The target is a YbjN domain-containing protein from Chloroflexota.

Target sequence: MSELFDTLKSFFFNDEWFYIEVDDRPLLRLNHWGENGRFSCQAEINENQKIFYFYSYFPVNVPPEKRSQIAELITRINYGMRVGNFELDYEDGEVRFKTSIDVENVDLSQALVSNHVYANVWTMDRYLSALFAVIYGNISPQEAADQIEE

Starting nanobody, numbered sequentially along the chain like the target: QVQLQESGGGLVQAGGSLRLSCAASEHISNLILDGWFRQAPGKEREFVAAISWGNGNTYYADSVKGRFTISRDNAKRTQYLQMSSLKPEDTAVYYCAALSLDEGSDYVGGFSYWGQGTQVTVSS

This is the structural model for those sequences.
């Protein structure tokens, strides 16, 4: 395990997150309780490329008949994103929000970790209702995106 | 072993009302959503309604918006589906469901727990 991974663990410990280390991998599993719902998260270091990844997972896999609409929704939302992006796995309907930063030849500070983690979880939390509305509420992707961004 | 059990189904005339209940046999940890689905003969199971554990937001299929209301009583570990202005097209087996982040799961797929179903029949 690298100094980068120790920095992640130190951040989450100091910021009072409960996390579980995944054996033999530079990977943490966490949960986040947001204002609009709760969801799983992962924090990972790619040791070879020196990249910090953070993932928030939408709690419901998108059923096949809704995947094109969710693809449109996340495309509309992603266009305006300052940090990170939503991703849809077409094979199983998993939706996640990814933030990543390349820290090769750069120190990974506690502030960088904090900024990436909270930008990520606040974005997933903000858009939970739009994702649910398209999947379950039969709201068009454009209407769902407009309701959150207004 | 958590078990979900529906009740309150039956035969009702068009325009009538029914209240479905769904009780959990024990506490379910890390809940995300409670929901109802239905399946008519020869059709695929379809979404009816859901309620979020986070902020209490509710979601409804277009076919039931304005007629059905989902709610939850946490003290009784029971969720409800109040059905009004019922139509023959609402005839189906209704299933309650719960979605949780179970211990040892990193991903949330479809709903984790399902009831056995209760028949609702709406006569014209």
């Amino acid at each position: 395990m690298s100094e980068l991974f120790d920095t992640l663990k130190s951040f989450f410990f100091n910021d009072e997150w409960f996390y579980i280390e995944v054996d033999d991998r530079p990977l943490l599993r966490l949960n986040h309780w947001g204002e609009n719902g709760r969801f799983s998260c992962q924090a990972e270091i790619n040791e070879n490329q020196k990249i910090f990844y953070f993932y928030s997972y939408f709690p419901v896999n998108v059923p096949p008949e809704k995947r094109s609409q969710i693809a449109e929704l996340i495309t509309r939302i992603n266009y305006g994103m300052r940090v990170g992006n939503f991703e849809l796995d077409y094979e199983d309907g998993e939706v996640r929000f990814k933030t990543s930063i390349d820290v090769e030849n750069v120190d990974l500070s506690q502030a960088l970790v904090s900024n990436h983690v909270y930008a990520n979880v606040w974005t997933m939390d903000r858009y939970l209702s739009a994702l649910f509305a398209v999947i379950y509420g039969n709201i068009s992707p454009q209407e769902a995106a407009d309701q959150i961004e207004e | 072993q958590v078990q979900l059990q529906e009740s309150g189904g039956g035969l009702v005339q068009a325009g009538g009302s029914l209240r479905l209940s769904c009780a959990a046999s024990e506490h379910i940890s890390n809940l995300i959503l409670d929901g109802w689905f239905r399946q008519a003969p020869g059709k695929e199971r379809e979404f009816v309604a859901a309620i979020s554990w986070g902020n209490g937001n509710t979601y409804y299929a277009d076919s039931v918006k304005g007629r059905f209301t989902i709610s939850r009583d946490n003290a009784k570990r029971t969720q409800y589906l109040q059905m009004s202005s019922l139509k023959p097209e609402d005839t189906a087996v209704y299933y309650c469901a719960a979605l949780s982040l179970d211990e040892g799961s990193d991903y949330v797929g479809g709903f984790s727990y399902w009831g056995q179903g209760t028949q609702v029949t709406v006569s014209s």

Every structure and every statement about binding here comes from prediction, not measurement.

Compare the Y107F and F111L candidate with the starting nanobody: which is predicted to bind more tightly? The starting nanobody, which remains the running best. In CDR3, Y107 rests against the target's Y57 and E94, while F111 grazes target Y136. The mutations remove a hydroxyl and an aromatic ring, but the candidate cannot be placed reliably on the target, so the cause is unclear.

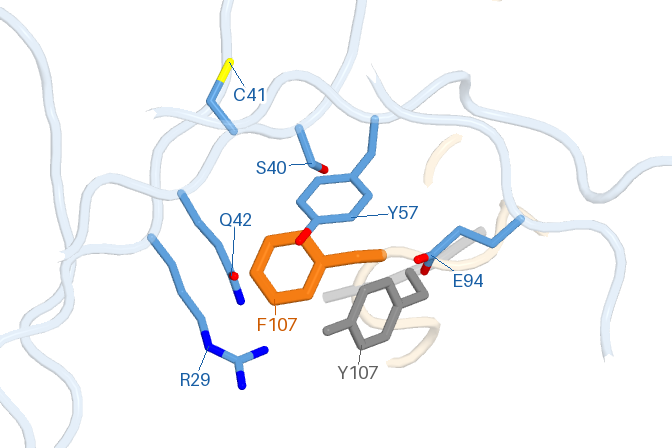
Y107F near target R29, Y57 and E94, with the old side chain gray, the new one orange and target residues blue. Throughout, dashed lines are the polar contacts of just the one model drawn; a bond that most other predictions lack is treated as absent in the text.

Good or bad for predicted binding: Y59I with Y107Q? Bad. Y59 in CDR2 lies against the target's helical F132 and Y136. Both mutations give up a broad aromatic face, which may cost packing, though the new binding position is too uncertain to tell.

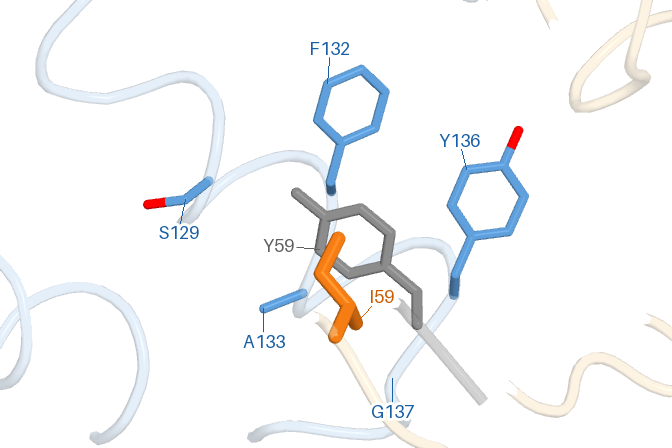
Y59I near target F132 and Y136.

Are N55L and V108L together expected to improve, impair or maintain binding? They likely impair it. N55 in CDR2 hydrogen-bonds to the target's loop residue N36, which a leucine side chain cannot do. V108 in CDR3 only brushes target P59, V60 and N61. No dependable model emerges to show where either leucine goes.

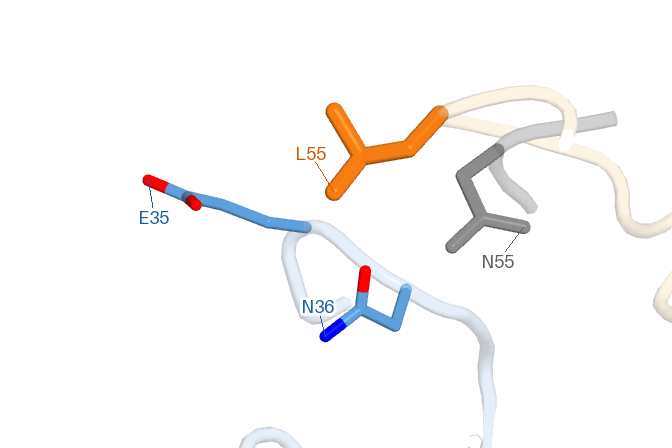
N55L beside target E35 and N36.

Is the candidate with N55S and L99Y predicted to bind worse? Yes, far worse. The shorter serine might not reach target N36, and tyrosine might crowd target P59, where CDR3's L99 sits. Both are guesses, since the complex is again unresolved.

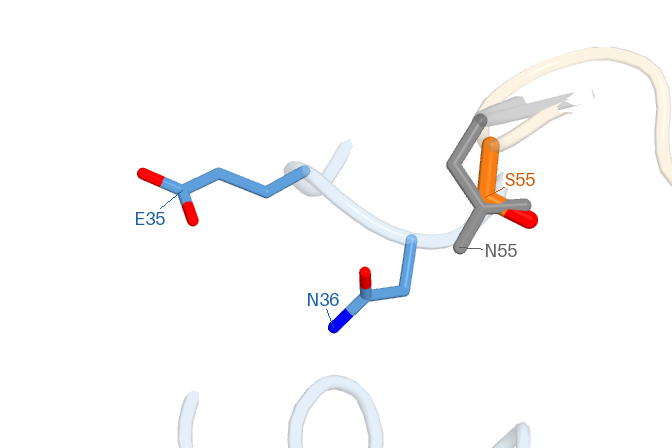
N55S beside target E35 and N36.

Which way does predicted affinity move with S52Q? Sharply upward, making this the running best. S52 in CDR2 hardly reaches target N36. Glutamine hydrogen-bonds to the target's N36 backbone and S129, and lies against its F132. The longer polar side chain seems to bridge the target's loop and helix.

The nanobody also shifts. Its N55 and N57 gain hydrogen bonds to target S129, and its L33 meets target Y136. The gain comes despite losing the salt bridge from binder D106 to target R29, along with packing on target R38 and Y57.

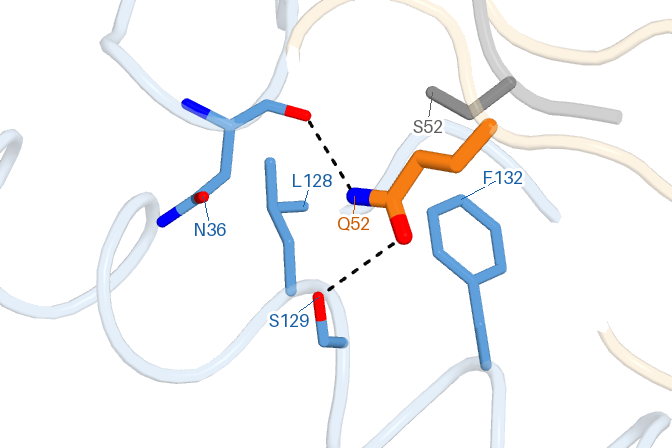
S52Q among target N36, L128, S129 and F132.

Do S105Q and Y107F damage predicted binding? They don't; it holds steady, and the running best is unchanged. In CDR3, position 105 trades glancing contacts with target P59 and N61 for one with target N31, while ring 107 moves from target N61 to Y57. The binder also adds contacts with target R38. These exchanges may simply balance out.

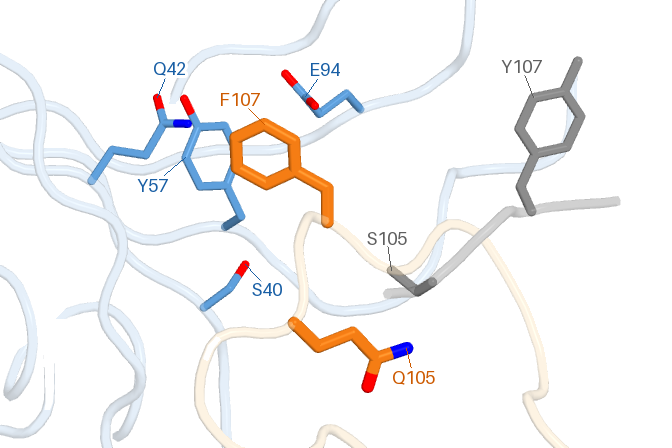
Y107F and S105Q, with the old binder laid onto the new pose, near target S40, Q42, Y57 and E94.

Compare the L33V and Y59S candidate with the running best: which is predicted to bind more tightly? The running best, by far. L33 in CDR1 covers target F132 and Y136, and binder Y59 spans those two plus A133 and G137. Shrinking both plausibly strips the cover from this hydrophobic patch, although no trustworthy arrangement is found.

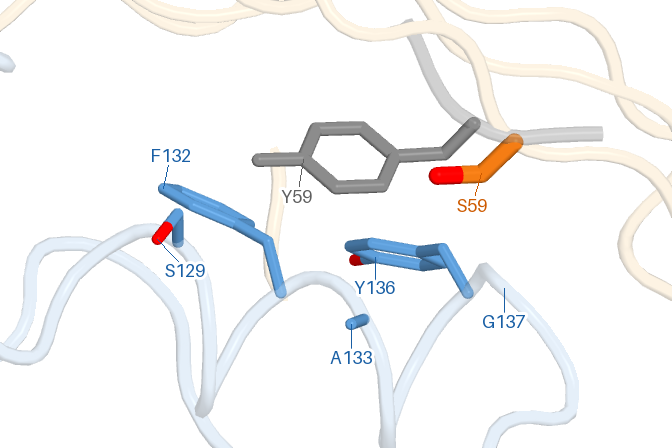
Y59S near target F132, A133, Y136 and G137.

Good or bad for modelled binding: L101N with F111A? Very bad. L101 in CDR3 nestles against the target's strand residues N31, R38, F39 and S40, and binder F111 now leans on target Y136. Losing nonpolar surface at two sites is a reasonable explanation, but the candidate's placement is too doubtful to confirm it.

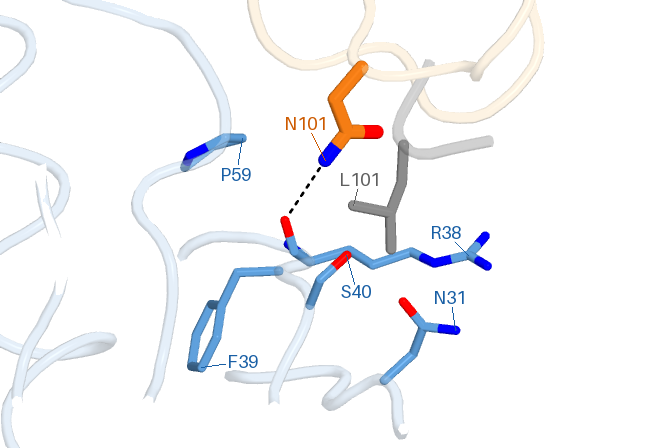
L101N near target N31, R38, F39 and S40.

Are Q52M and N55S expected to improve, impair or maintain binding? They likely impair it severely. Methionine keeps the contact with target F132 but makes neither of glutamine's hydrogen bonds. Serine touches target N36 without bonding to it or to S129, and binder N57 also lets go of target S129. A new bond from binder Y107 to target N61 apparently cannot replace this polar network.

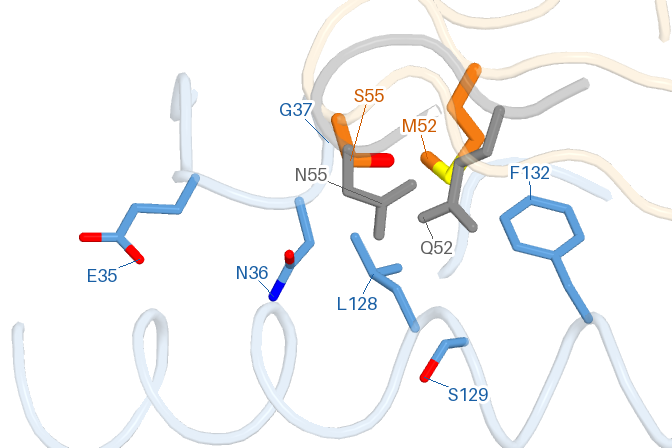
Q52M and N55S near target N36, S129 and F132.

Is the candidate with N57A and G109Y predicted to bind worse? No, better, and it becomes the running best. Alanine in CDR2 gives up the hydrogen bond to target S129, so that bond appears dispensable. In CDR3, G109 has no stable contact, whereas tyrosine skims target Y136. Binder I32 also reaches target F132. Replacing glycine may steady the loop, but neither mutation can be credited alone.

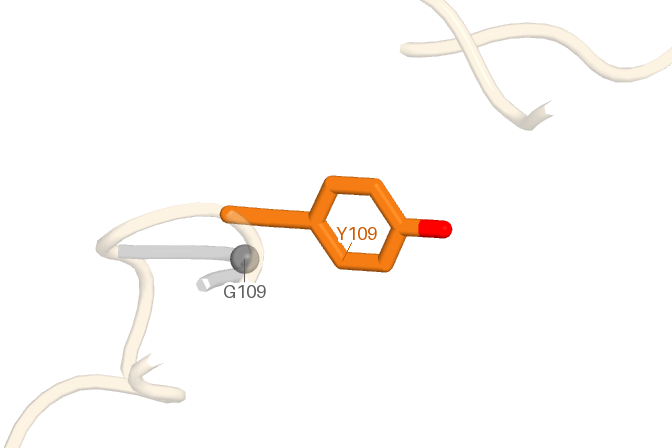
G109Y, with no target residue close enough to be drawn.

Which way does predicted affinity move with G54S and F111V? Steeply downward. G54 in CDR2 only brushes target E35 and N36, and serine adds a hydrogen bond to the N36 backbone. Valine, however, loses the phenylalanine's contact with target Y136. Hydrogen bonds from binder Q52 to target S129 and from binder N30 to target W33 also disappear. These losses seem to outweigh the new bond and some added packing elsewhere.

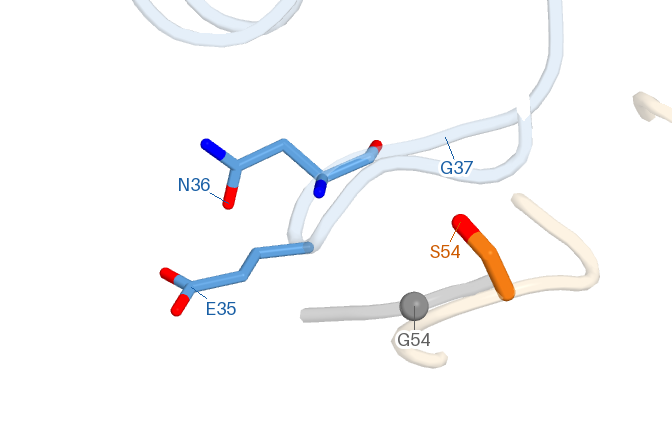
G54S beside target E35, N36 and G37.

Do Q52T and G54Q damage predicted binding? They do; it suffers. Q54 hydrogen-bonds to the target's G34 backbone and settles against its N36 and G37. T52 still touches target F132 but loses both hydrogen bonds, perhaps because it is too short, and binder N55 releases target S129. A new hold on the loop seems a poor substitute for linking loop and helix.

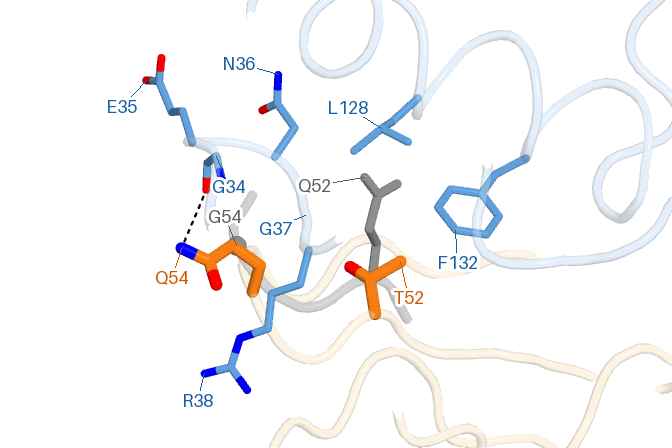
G54Q and Q52T near target G34, N36, G37 and F132.

Compare the A57L candidate with the running best: which is predicted to bind more tightly? The running best. Both alanine and leucine make only faint contact with target S129, so the contacts do not explain the decline.

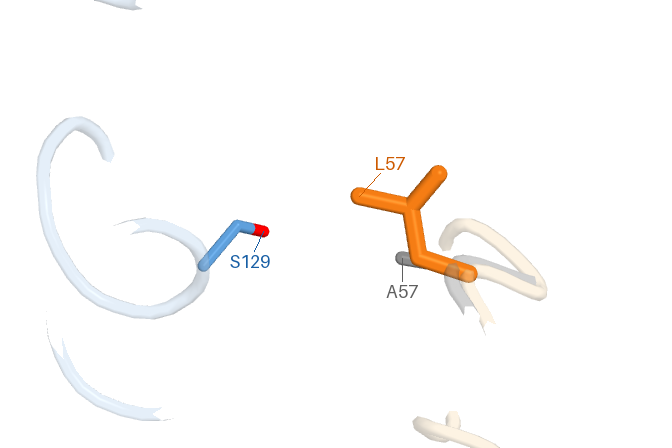
A57L beside target S129.

Good or bad for predicted binding: L101D with D102Y? Very bad. Aspartate forms a salt bridge with target R38 but abandons the leucine's packing on target N31, F39 and S40. Neighbouring binder position 102 makes no lasting contact either way. The strand surface appears to favor nonpolar coverage over a charge pair, though the tyrosine may share the blame.

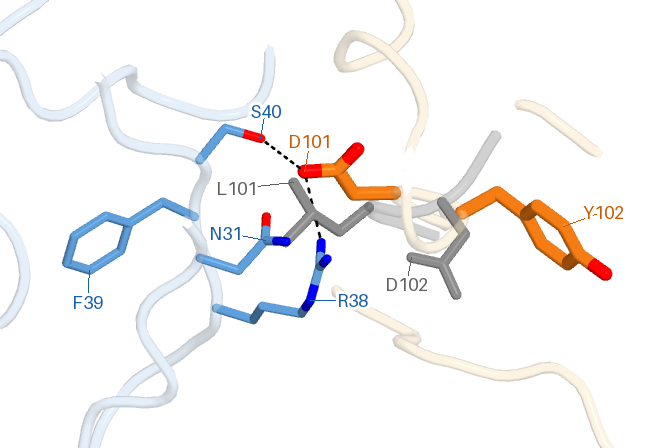
L101D and D102Y near target N31, R38, F39 and S40.

Are I32V and E103R expected to improve, impair or maintain binding? They likely improve it, giving a new running best. The smaller V32 in CDR1 stays on target P59 and leaves target F132. Position 103 in CDR3 reverses its charge, with no steady target contact before or after. The binder's L31 backbone and W53 now engage target R38, and its N55 adds a backbone-to-backbone hydrogen bond with target N36, while its L101 leaves target S40. The loops may be seating better, but which mutation is responsible is unknown.

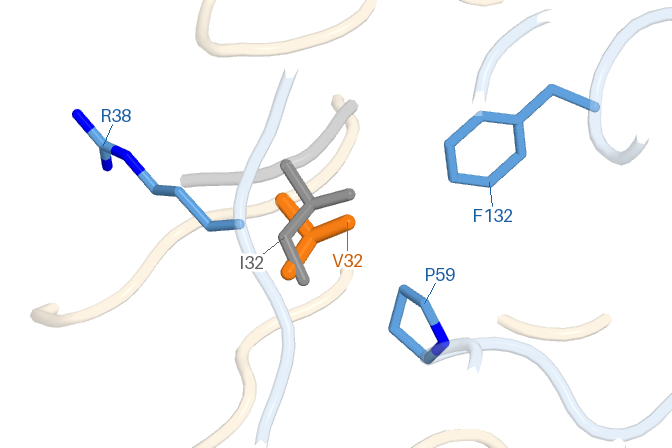
I32V near target R38, P59 and F132.

Is the candidate with N55D and L99R predicted to bind worse? Yes, far worse. D55 keeps the backbone bond to target N36 but loses the side-chain bonds to target N36 and S129, possibly because aspartate lacks asparagine's donor group. R99 swaps packing on target P59 for a hydrogen bond to its backbone. Bonds from binder Q52 to target S129 and from binder K65 to target G137 also vanish.

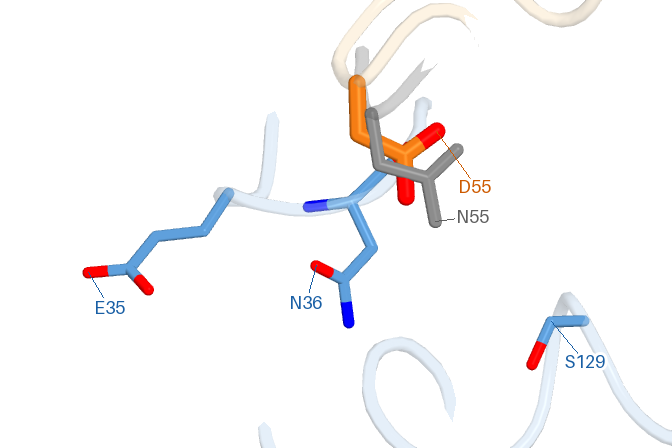
N55D near target E35, N36 and S129.

Which way does predicted affinity move with L33F and L99R? Far downward. F33 retains target F132 and Y136 and adds V60, while R99 again bonds to the target's P59 backbone instead of packing there. Binder Q52 loses its bond to target S129, and binder N55 its bonds to target N36. The added bulk may displace CDR2. Arginine is suspect in both pairings, but is never tested alone.

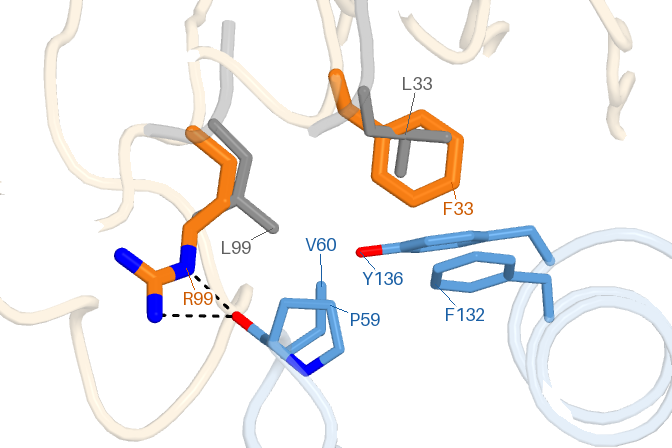
L33F and L99R near target P59, V60, F132 and Y136.

The best design overall carries I32V, S52Q, N57A, E103R and G109Y. It has a confidently modelled interface and is predicted to bind far better than the starting nanobody.

Final sequence: QVQLQESGGGLVQAGGSLRLSCAASEHISNLVLDGWFRQAPGKEREFVAAIQWGNGATYYADSVKGRFTISRDNAKRTQYLQMSSLKPEDTAVYYCAALSLDRGSDYVYGFSYWGQGTQVTVSS

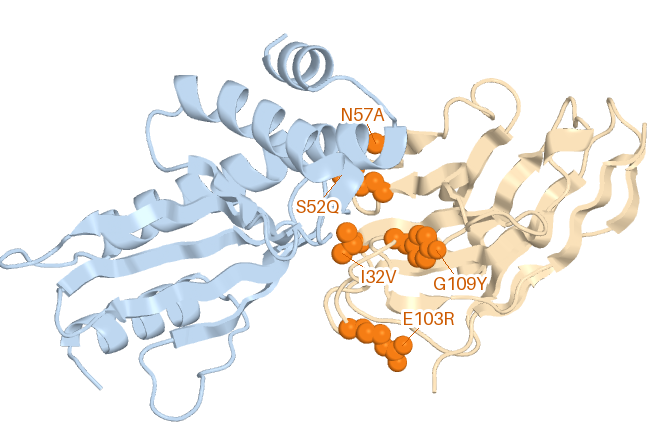
The final complex, with the target pale blue, the binder pale orange and side chains that differ from the start as orange spheres.

Against this target, the predictions favor polar side chains that link its N36 loop to its helical S129. Glutamine at binder position 52 has the clearest support, with asparagine at 55 beside it. They also favor hydrophobic cover on target F132 and Y136, supplied by the binder's L33, F47, Y59 and F111, and leucines at binder positions 99 and 101 against target P59 and the strand around F39. At the margins, the binder's framework D62 and K65 hydrogen-bond to target N138 and G137, and its S105 and Y107 meet target N61.

The predictions favor alanine over leucine at binder position 57. They argue against shrinking the aromatics at 59 and 111, placing charges at 99 or 101, or disturbing the hydrogen bonds of 52 and 55 to gain a contact elsewhere. Most of these cautions rest on paired mutations, so the share of each position remains an inference.